# Nanobody edits against an actinomycete helix-turn-helix protein

This site, on a helix-turn-helix domain-containing protein from Actinomycetes, poses a mixed chemical problem. Charged and polar side chains on its helices lie beside loops containing small nonpolar residues, so a binder must cover hydrophobic surface without stranding polar groups. All structures and binding outcomes here are predictions, with no experimental affinity measurements behind them.

Target: MYHSAIKNLMPDARRQLASRLRAMRLARFLTQHDLSERSGLGRATIARIEAGVTAPRMRTVRALAQALDVAPGELVPDPESLWREGL

Starting nanobody: EVQLVESGGGLVQAGGSLRLSCAASGFTVSDYPVYWYRQAPGKEREWVAAIYIRGSTSYADSVKGRFTISRDNSKNTVYLQMNSLKPEDTAVYYCNVRIWPSLWTGVNYWGQGTQVTVSS

Backbone model:
Amino acid sequence: MYHSAIKNLMPDARRQLASRLRAMRLARFLTQHDLSERSGLGRATIARIEAGVTAPRMRTVRALAQALDVAPGELVPDPESLWREGL
Amino acid sequence: EVQLVESGGGLVQAGGSLRLSCAASGFTVSDYPVYWYRQAPGKEREWVAAIYIRGSTSYADSVKGRFTISRDNSKNTVYLQMNSLKPEDTAVYYCNVRIWPSLWTGVNYWGQGTQVTVSS
């Protein structure tokens, strides 16, 4: 039922995820480099996600959430939008 | 099954050193942030240190410069090297991993803890 379809994230939800990620990172006084070190993701990947250019896969969302110490759902705007692939 | 087992605690004089171990099974220590916490009698459990996926670390202000978290991936084990120990470091020390099987369901795994007692 639940699956890693986040790469099909709708444009509005992708922008909201990008905004949430940036806000959470800044609230913790982390640079994109710091978040890269914590998450294991490349700094360029984080920059593209925060710019709304790339829809992250669920594995990437989990790595970010773990690095920020938040539930992955805090980053994902609407779980229904992830599941609605093919509607 | 995720398990964490702490060891290496004991009684030590102020100014001394101890090295705690956290042996992990059921997950790979380099795939998740791993944390040390401690709990003194009558107090809330408090965060001490973290080691992150790429190996970067962070520390509570009260232990910076005295404690070092590290890991050995070949043994699937996280360590806490504690130097310049003080009586206020007396506590049960726990390691912790937080795993999220779903967007909103997370599980905190804790070890049973290891007692550290620092005498003056």

Numbering is sequential along each chain rather than by an antibody scheme. Each round edits the nanobody and is compared with the parent, the best design so far.

## Round 1: Pro33→Ala/Tyr35→Arg

Both edits lie in CDR1, and the starting design has no reliable pose from which to read contacts. The modelled interaction gets stronger, and the variant becomes the parent. The Ala33 backbone hydrogen-bonds to target Gln66, while Arg35 bonds to that residue's backbone and forms a salt bridge with target Asp69. A freed backbone amide and a complementary charge may both help.

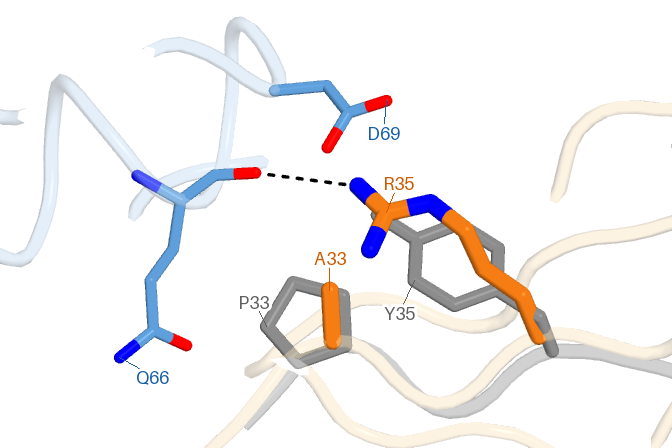
Pro33→Ala/Tyr35→Arg near Gln66 and Asp69, with old side chains gray, new ones orange and target residues blue. Each close-up shows one of several predicted models, with close polar atoms joined by dashes; the discussion ignores those that don't recur across predictions.

## Round 2: Tyr32→Phe/Trp100→Arg

Tyr32 in CDR1 rests against target Gln66, and Trp100 in CDR3 covers target Val70, Ala71 and Pro72. The variant underperforms badly in silico and has no dependable pose. Placing a charge on that nonpolar patch is the likelier cause, though the edits are not separated.

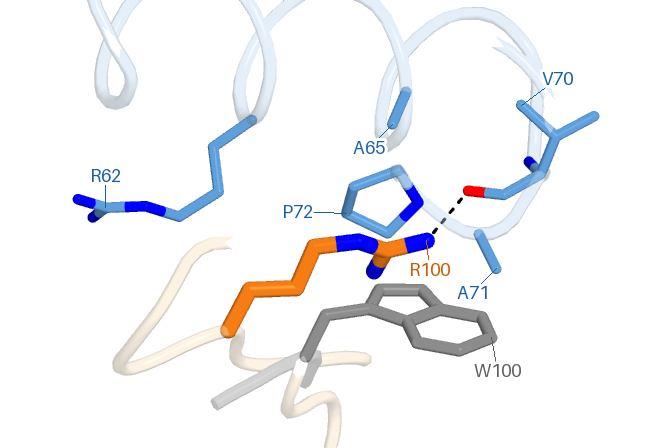
Trp100→Arg with target Arg62, Val70, Ala71 and Pro72.

## Round 3: Ser56→Ala/Trp100→Phe

Ser56 in CDR2 touches target Glu37, while Trp100 lies on the nonpolar patch. This pair outperforms the parent in silico and is kept. Ala56 still meets Glu37, and Phe100 holds the patch while adding a backbone hydrogen bond to target Arg62, although Arg35 loses its bond to Gln66. A smaller aromatic ring appears sufficient here, but either edit could supply the gain.

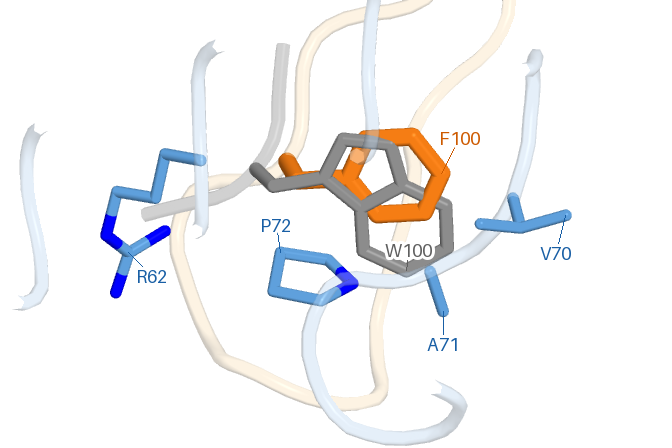
Trp100→Phe with target Arg62, Val70, Ala71 and Pro72.

## Round 4: Arg54→Ser/Leu103→Phe

Arg54 in CDR2 leans on target Gly40. Leu103 in CDR3 contacts target Met58, Pro72 and Pro79 and pairs its backbone with Gly73. The modelled interaction gets weaker. Ser54 bonds to the backbone of target Glu37 and Arg38, and Phe103 reaches Val76 and Trp83 but leaves Pro79. These reasonable-looking contacts do not explain the decline.

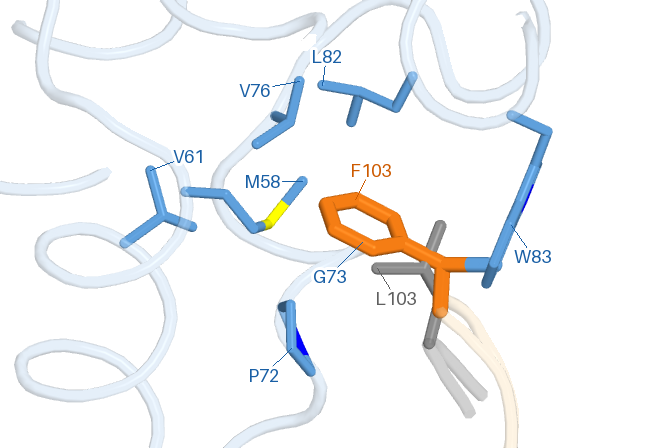
Leu103→Phe among target Met58, Pro72, Gly73, Val76 and Trp83.

## Round 5: Ala33→Leu

In the current parent, Ala33 only grazes target Gln66. Leucine underperforms it in silico. The larger side chain merely brushes Gln66 and Asp69, and nanobody Arg35 loses its packing against Asp69, which suggests crowding.

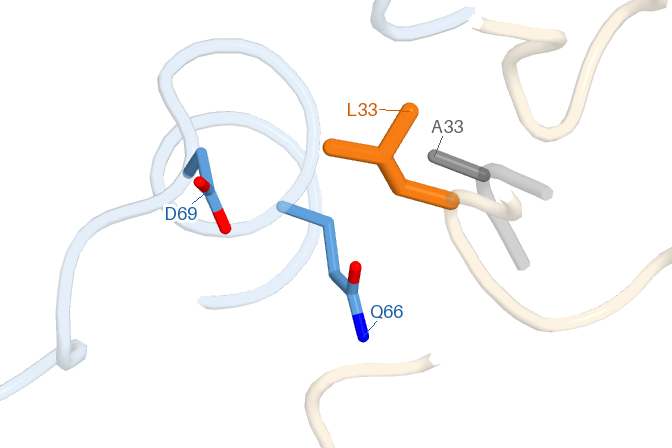
Ala33→Leu beside target Gln66 and Asp69.

## Round 6: Tyr32→Arg/Arg54→Val

The outgoing side chains contact target Gln66 and Gly40, respectively. Here the modelled interaction gets much weaker, leaving no trustworthy pose. Either a charge in place of the ring or a branched side chain near the target backbone could be responsible.

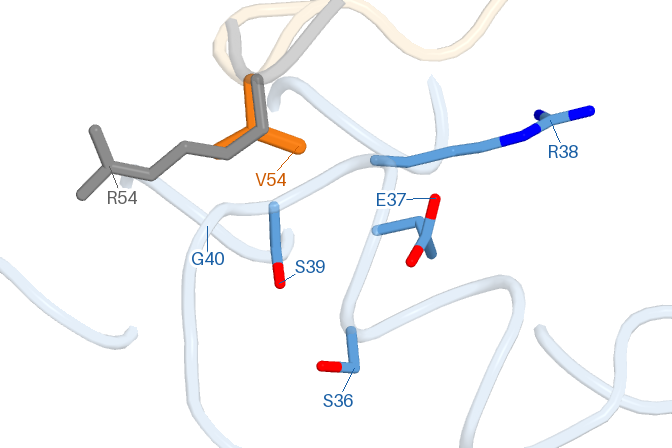
Arg54→Val overlaid on the parent's pose, near target Ser36 through Gly40.

## Round 7: Tyr32→Val/Arg54→Thr

The same contacts with Gln66 and Gly40 are at stake. The variant performs about level with the parent in silico and is not adopted. Val32 scarcely reaches Gln66, but Thr54 bonds to the backbone of target Glu37, and the backbone of nanobody Arg98 bonds to Gln66. The new bonds may offset the lost packing, and branching at 54 is evidently tolerable in this pairing.

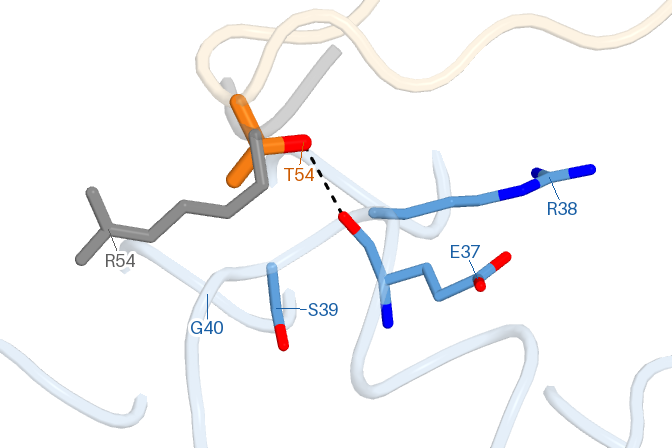
Arg54→Thr near target Glu37 through Gly40.

## Round 8: Ala33→Tyr

This edit puts an aromatic ring where alanine lightly touches target Gln66. It underperforms by a wide margin in silico, and no convincing pose remains. Together with the leucine result, this points to limited room at 33.

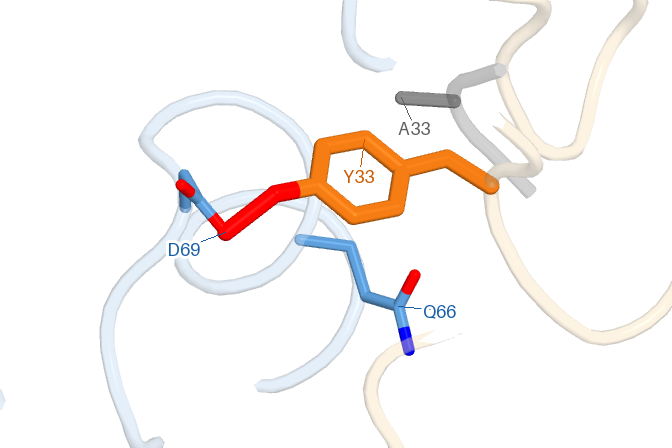
Ala33→Tyr beside target Gln66 and Asp69.

## Round 9: Trp104→Glu

Trp104 in CDR3 lies against target Gly73 and Pro77. With glutamate, the modelled interaction gets far weaker and the pose becomes uncertain. The edit removes a broad packing surface and probably brings a negative charge close to target Glu74.

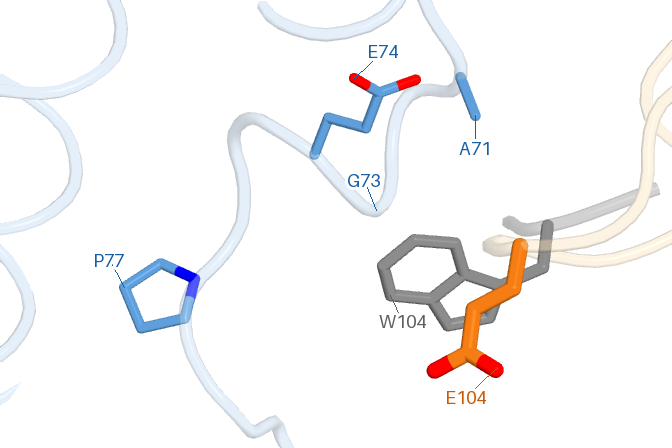
Trp104→Glu with target Ala71, Gly73, Glu74 and Pro77.

## Round 10: Ala56→His

Ala56 sits against target Glu37. The histidine variant underperforms in silico. Its ring touches both Glu37 and Arg38, so the contacts offer no clear explanation, though a small side chain may fit this helix surface more easily.

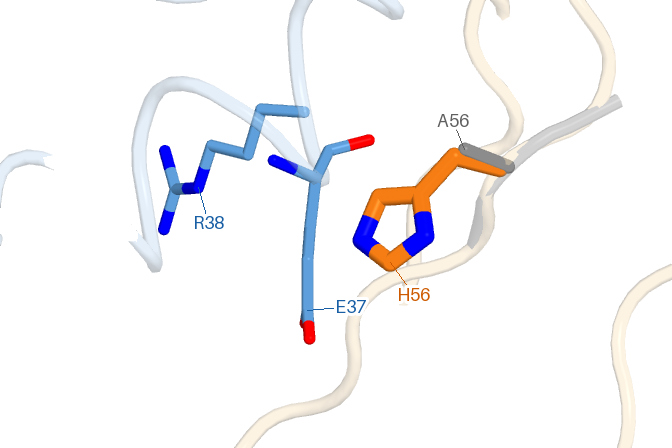
Ala56→His near target Glu37 and Arg38, with the parent overlaid on the variant's pose.

## Round 11: Val29→Ser/Arg35→Tyr/Arg54→Phe

Val29 in CDR1 has no consistent target contact, Arg35 pairs with target Asp69, and Arg54 meets target Gly40. The modelled interaction gets sharply weaker, with no settled pose. Loss of the salt bridge is a plausible cause, since the starting design also has Tyr35 and lacks a reliable pose, but the other edits may contribute.

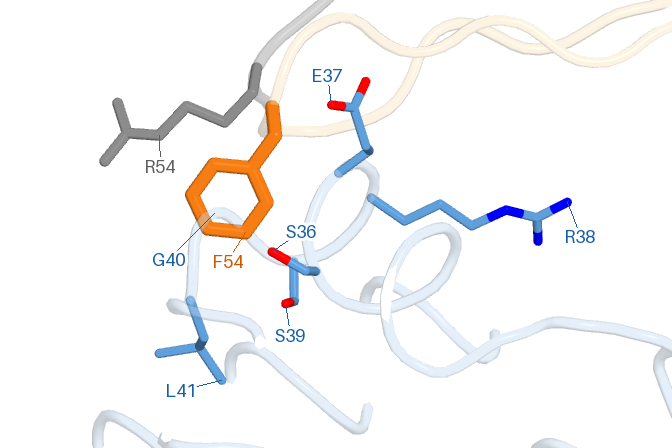
Arg54→Phe overlaid on the parent's pose, near target Ser36 through Leu41.

## Round 12: Tyr52→Phe/Ser58→Arg

In CDR2, Tyr52 both packs against and hydrogen-bonds to target Arg38, which Ser58 just reaches. The pair greatly underperforms in silico and yields no credible pose. It removes a bonding hydroxyl and adds positive charge near an arginine, and this round cannot distinguish the two effects.

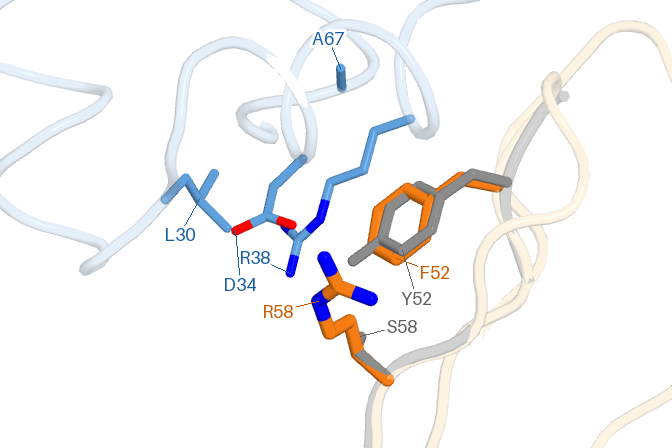
Tyr52→Phe/Ser58→Arg overlaid on the parent's pose, with target Leu30, Asp34, Arg38 and Ala67.

## Round 13: Arg54→Gly

This edit removes the side chain that rests on target Gly40. The modelled interaction gets much stronger, and the variant becomes the parent. Gly54 and Ile53 now form backbone-to-backbone hydrogen bonds with target Arg38, and Ala56 forms one with Glu37. Ile53 also packs against target Gln66, while Arg35 loses some contact with Asp69. Glycine's small size and flexibility probably let CDR2 settle against the end of the helix.

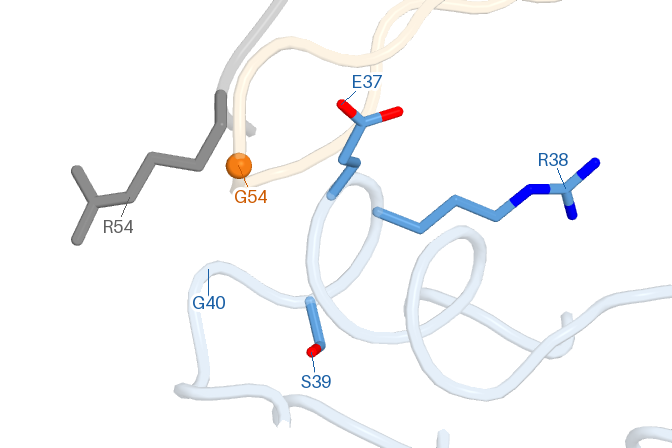
Arg54→Gly near target Glu37 through Gly40.

## Round 14: Tyr32→Phe/Ser58→Arg/Phe100→Trp

Tyr32 contacts target Gln66, Ser58 skims Arg38, and Phe100 covers Val70 through Pro72 while bonding to Arg62. The combination outperforms the parent in silico and is carried forward. Phe32 and Trp100 retain the packing, though the Arg62 bond disappears and Arg58 sits near the like-charged Arg38. Nanobody Tyr52, Leu103 and Trp104 gain contacts with target Ala67, Val76 and Ala71, respectively, so broader packing may explain the gain.

No single edit can be credited. However, the tolerance of Phe32 and Arg58 here shifts suspicion toward Trp100→Arg in round 2 and Tyr52→Phe in round 12.

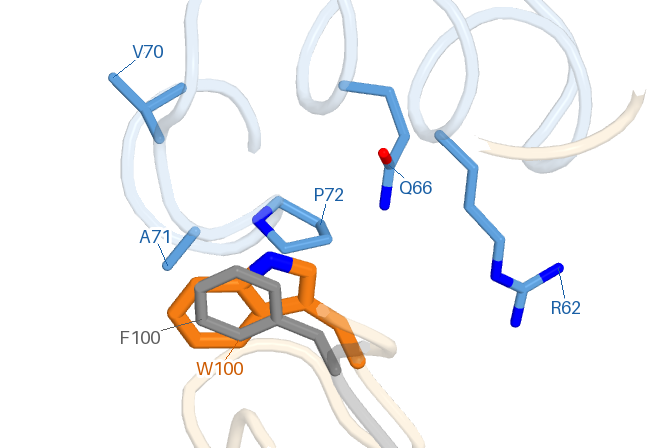
Phe100→Trp with target Arg62, Gln66, Val70, Ala71 and Pro72.

## Round 15: Gly54→Gln/Gly55→Asp/Ser102→Ala

Gly54 bonds to the backbone of target Arg38, while Gly55 and CDR3's Ser102 lightly touch Glu37 and Pro72, respectively. The modelled interaction gets far weaker. Gln54 rests on target Gly40 instead, Asp55 and Ala102 make no lasting contact, and the backbone bonds from nanobody Ala56 and Arg98 are lost. Replacing both glycines likely disrupts the close CDR2 fit.

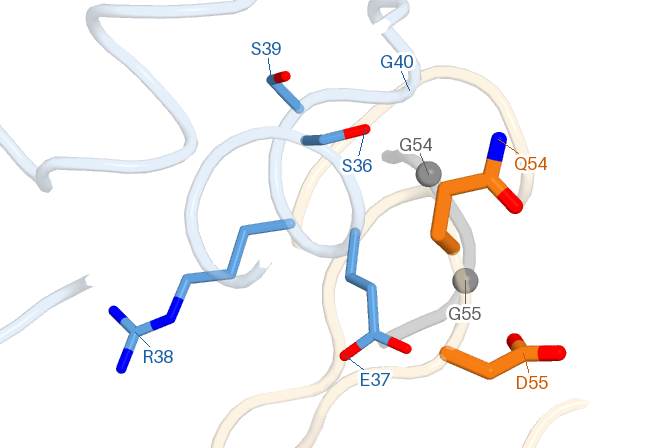
Gly54→Gln/Gly55→Asp near target Ser36 through Gly40.

## Round 16: Gly55→Trp/Leu103→Asp

Gly55 is at the edge of target Glu37, and Leu103 nestles among target Met58, Pro72, Gly73, Val76 and Pro79. The variant underperforms severely in silico, without a well-defined pose. Burying a carboxylate in that nonpolar pocket should be costly, and tryptophan may also distort the CDR2 turn.

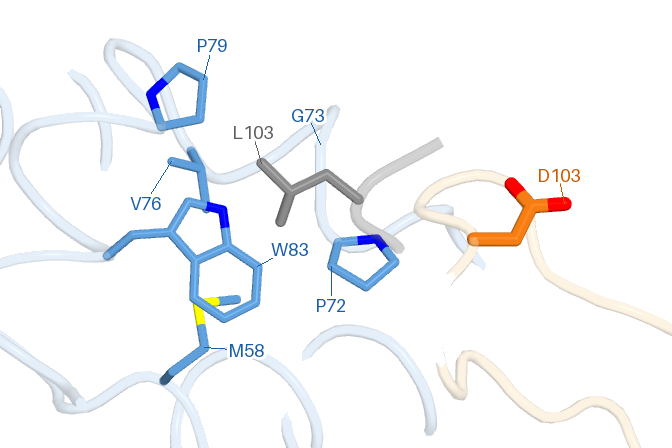
Leu103→Asp overlaid on the parent's pose, with target Met58, Pro72, Gly73, Val76, Pro79 and Trp83.

## Round 17: Ala33→Ser/Gly54→Ala/Arg58→Ser

Ala33 and Gly54 bond through their backbones to target Gln66 and Arg38, respectively, and Arg58 lies near Arg38. The modelled interaction gets weaker. Both bonds survive, Ser33 adds another to Gln66 and the like-charge pairing is relieved, yet Ala56 loses its backbone bond to target Glu37. Even a methyl group at 54 may shift the loop, although that edit is not isolated.

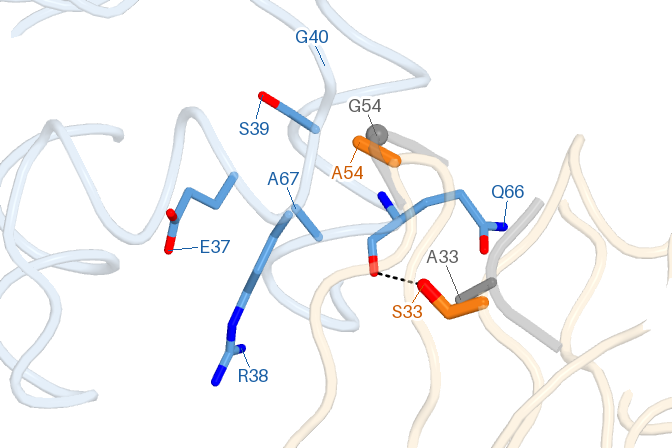
Ala33→Ser/Gly54→Ala with target Glu37 through Gly40, Gln66 and Ala67.

## What the predictions favor

The best design comes from round 14 and carries Pro33→Ala, Tyr35→Arg, Ser56→Ala, Arg54→Gly, Tyr32→Phe and Ser58→Arg, with tryptophan restored at 100. It far outperforms the starting nanobody in silico, and its interface is predicted with confidence.

Final nanobody: EVQLVESGGGLVQAGGSLRLSCAASGFTVSDFAVRWYRQAPGKEREWVAAIYIGGATRYADSVKGRFTISRDNSKNTVYLQMNSLKPEDTAVYYCNVRIWPSLWTGVNYWGQGTQVTVSS

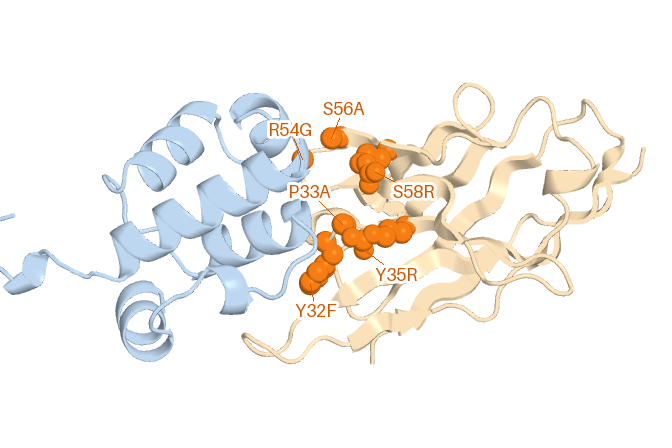
The whole final complex, with the target pale blue, the nanobody pale orange and side chains that differ from the start as orange spheres.

Around target Glu37 and Arg38, the predictions favor a compact CDR2 that bonds through its backbone. Glycine at 54 has the clearest support, accompanied by Ile53, Gly55, a small residue at 56 and the hydrogen-bonding Tyr52. Arg58 is tolerated, but its own benefit is unproven.

At target Gln66 and Asp69, they favor a small residue at 33 and positive charge from Arg35 and Arg98, both of which form salt bridges with Asp69. A ring at 32 packs on Gln66 but appears less essential.

Across the target's largely nonpolar surface from Val70 to Pro79, they favor hydrophobic CDR3 side chains: tryptophan or phenylalanine at 100, leucine at 103 and tryptophan at 104. They disfavor charge at those three positions, bulk at 33 or 56, and replacement of the CDR2 glycines.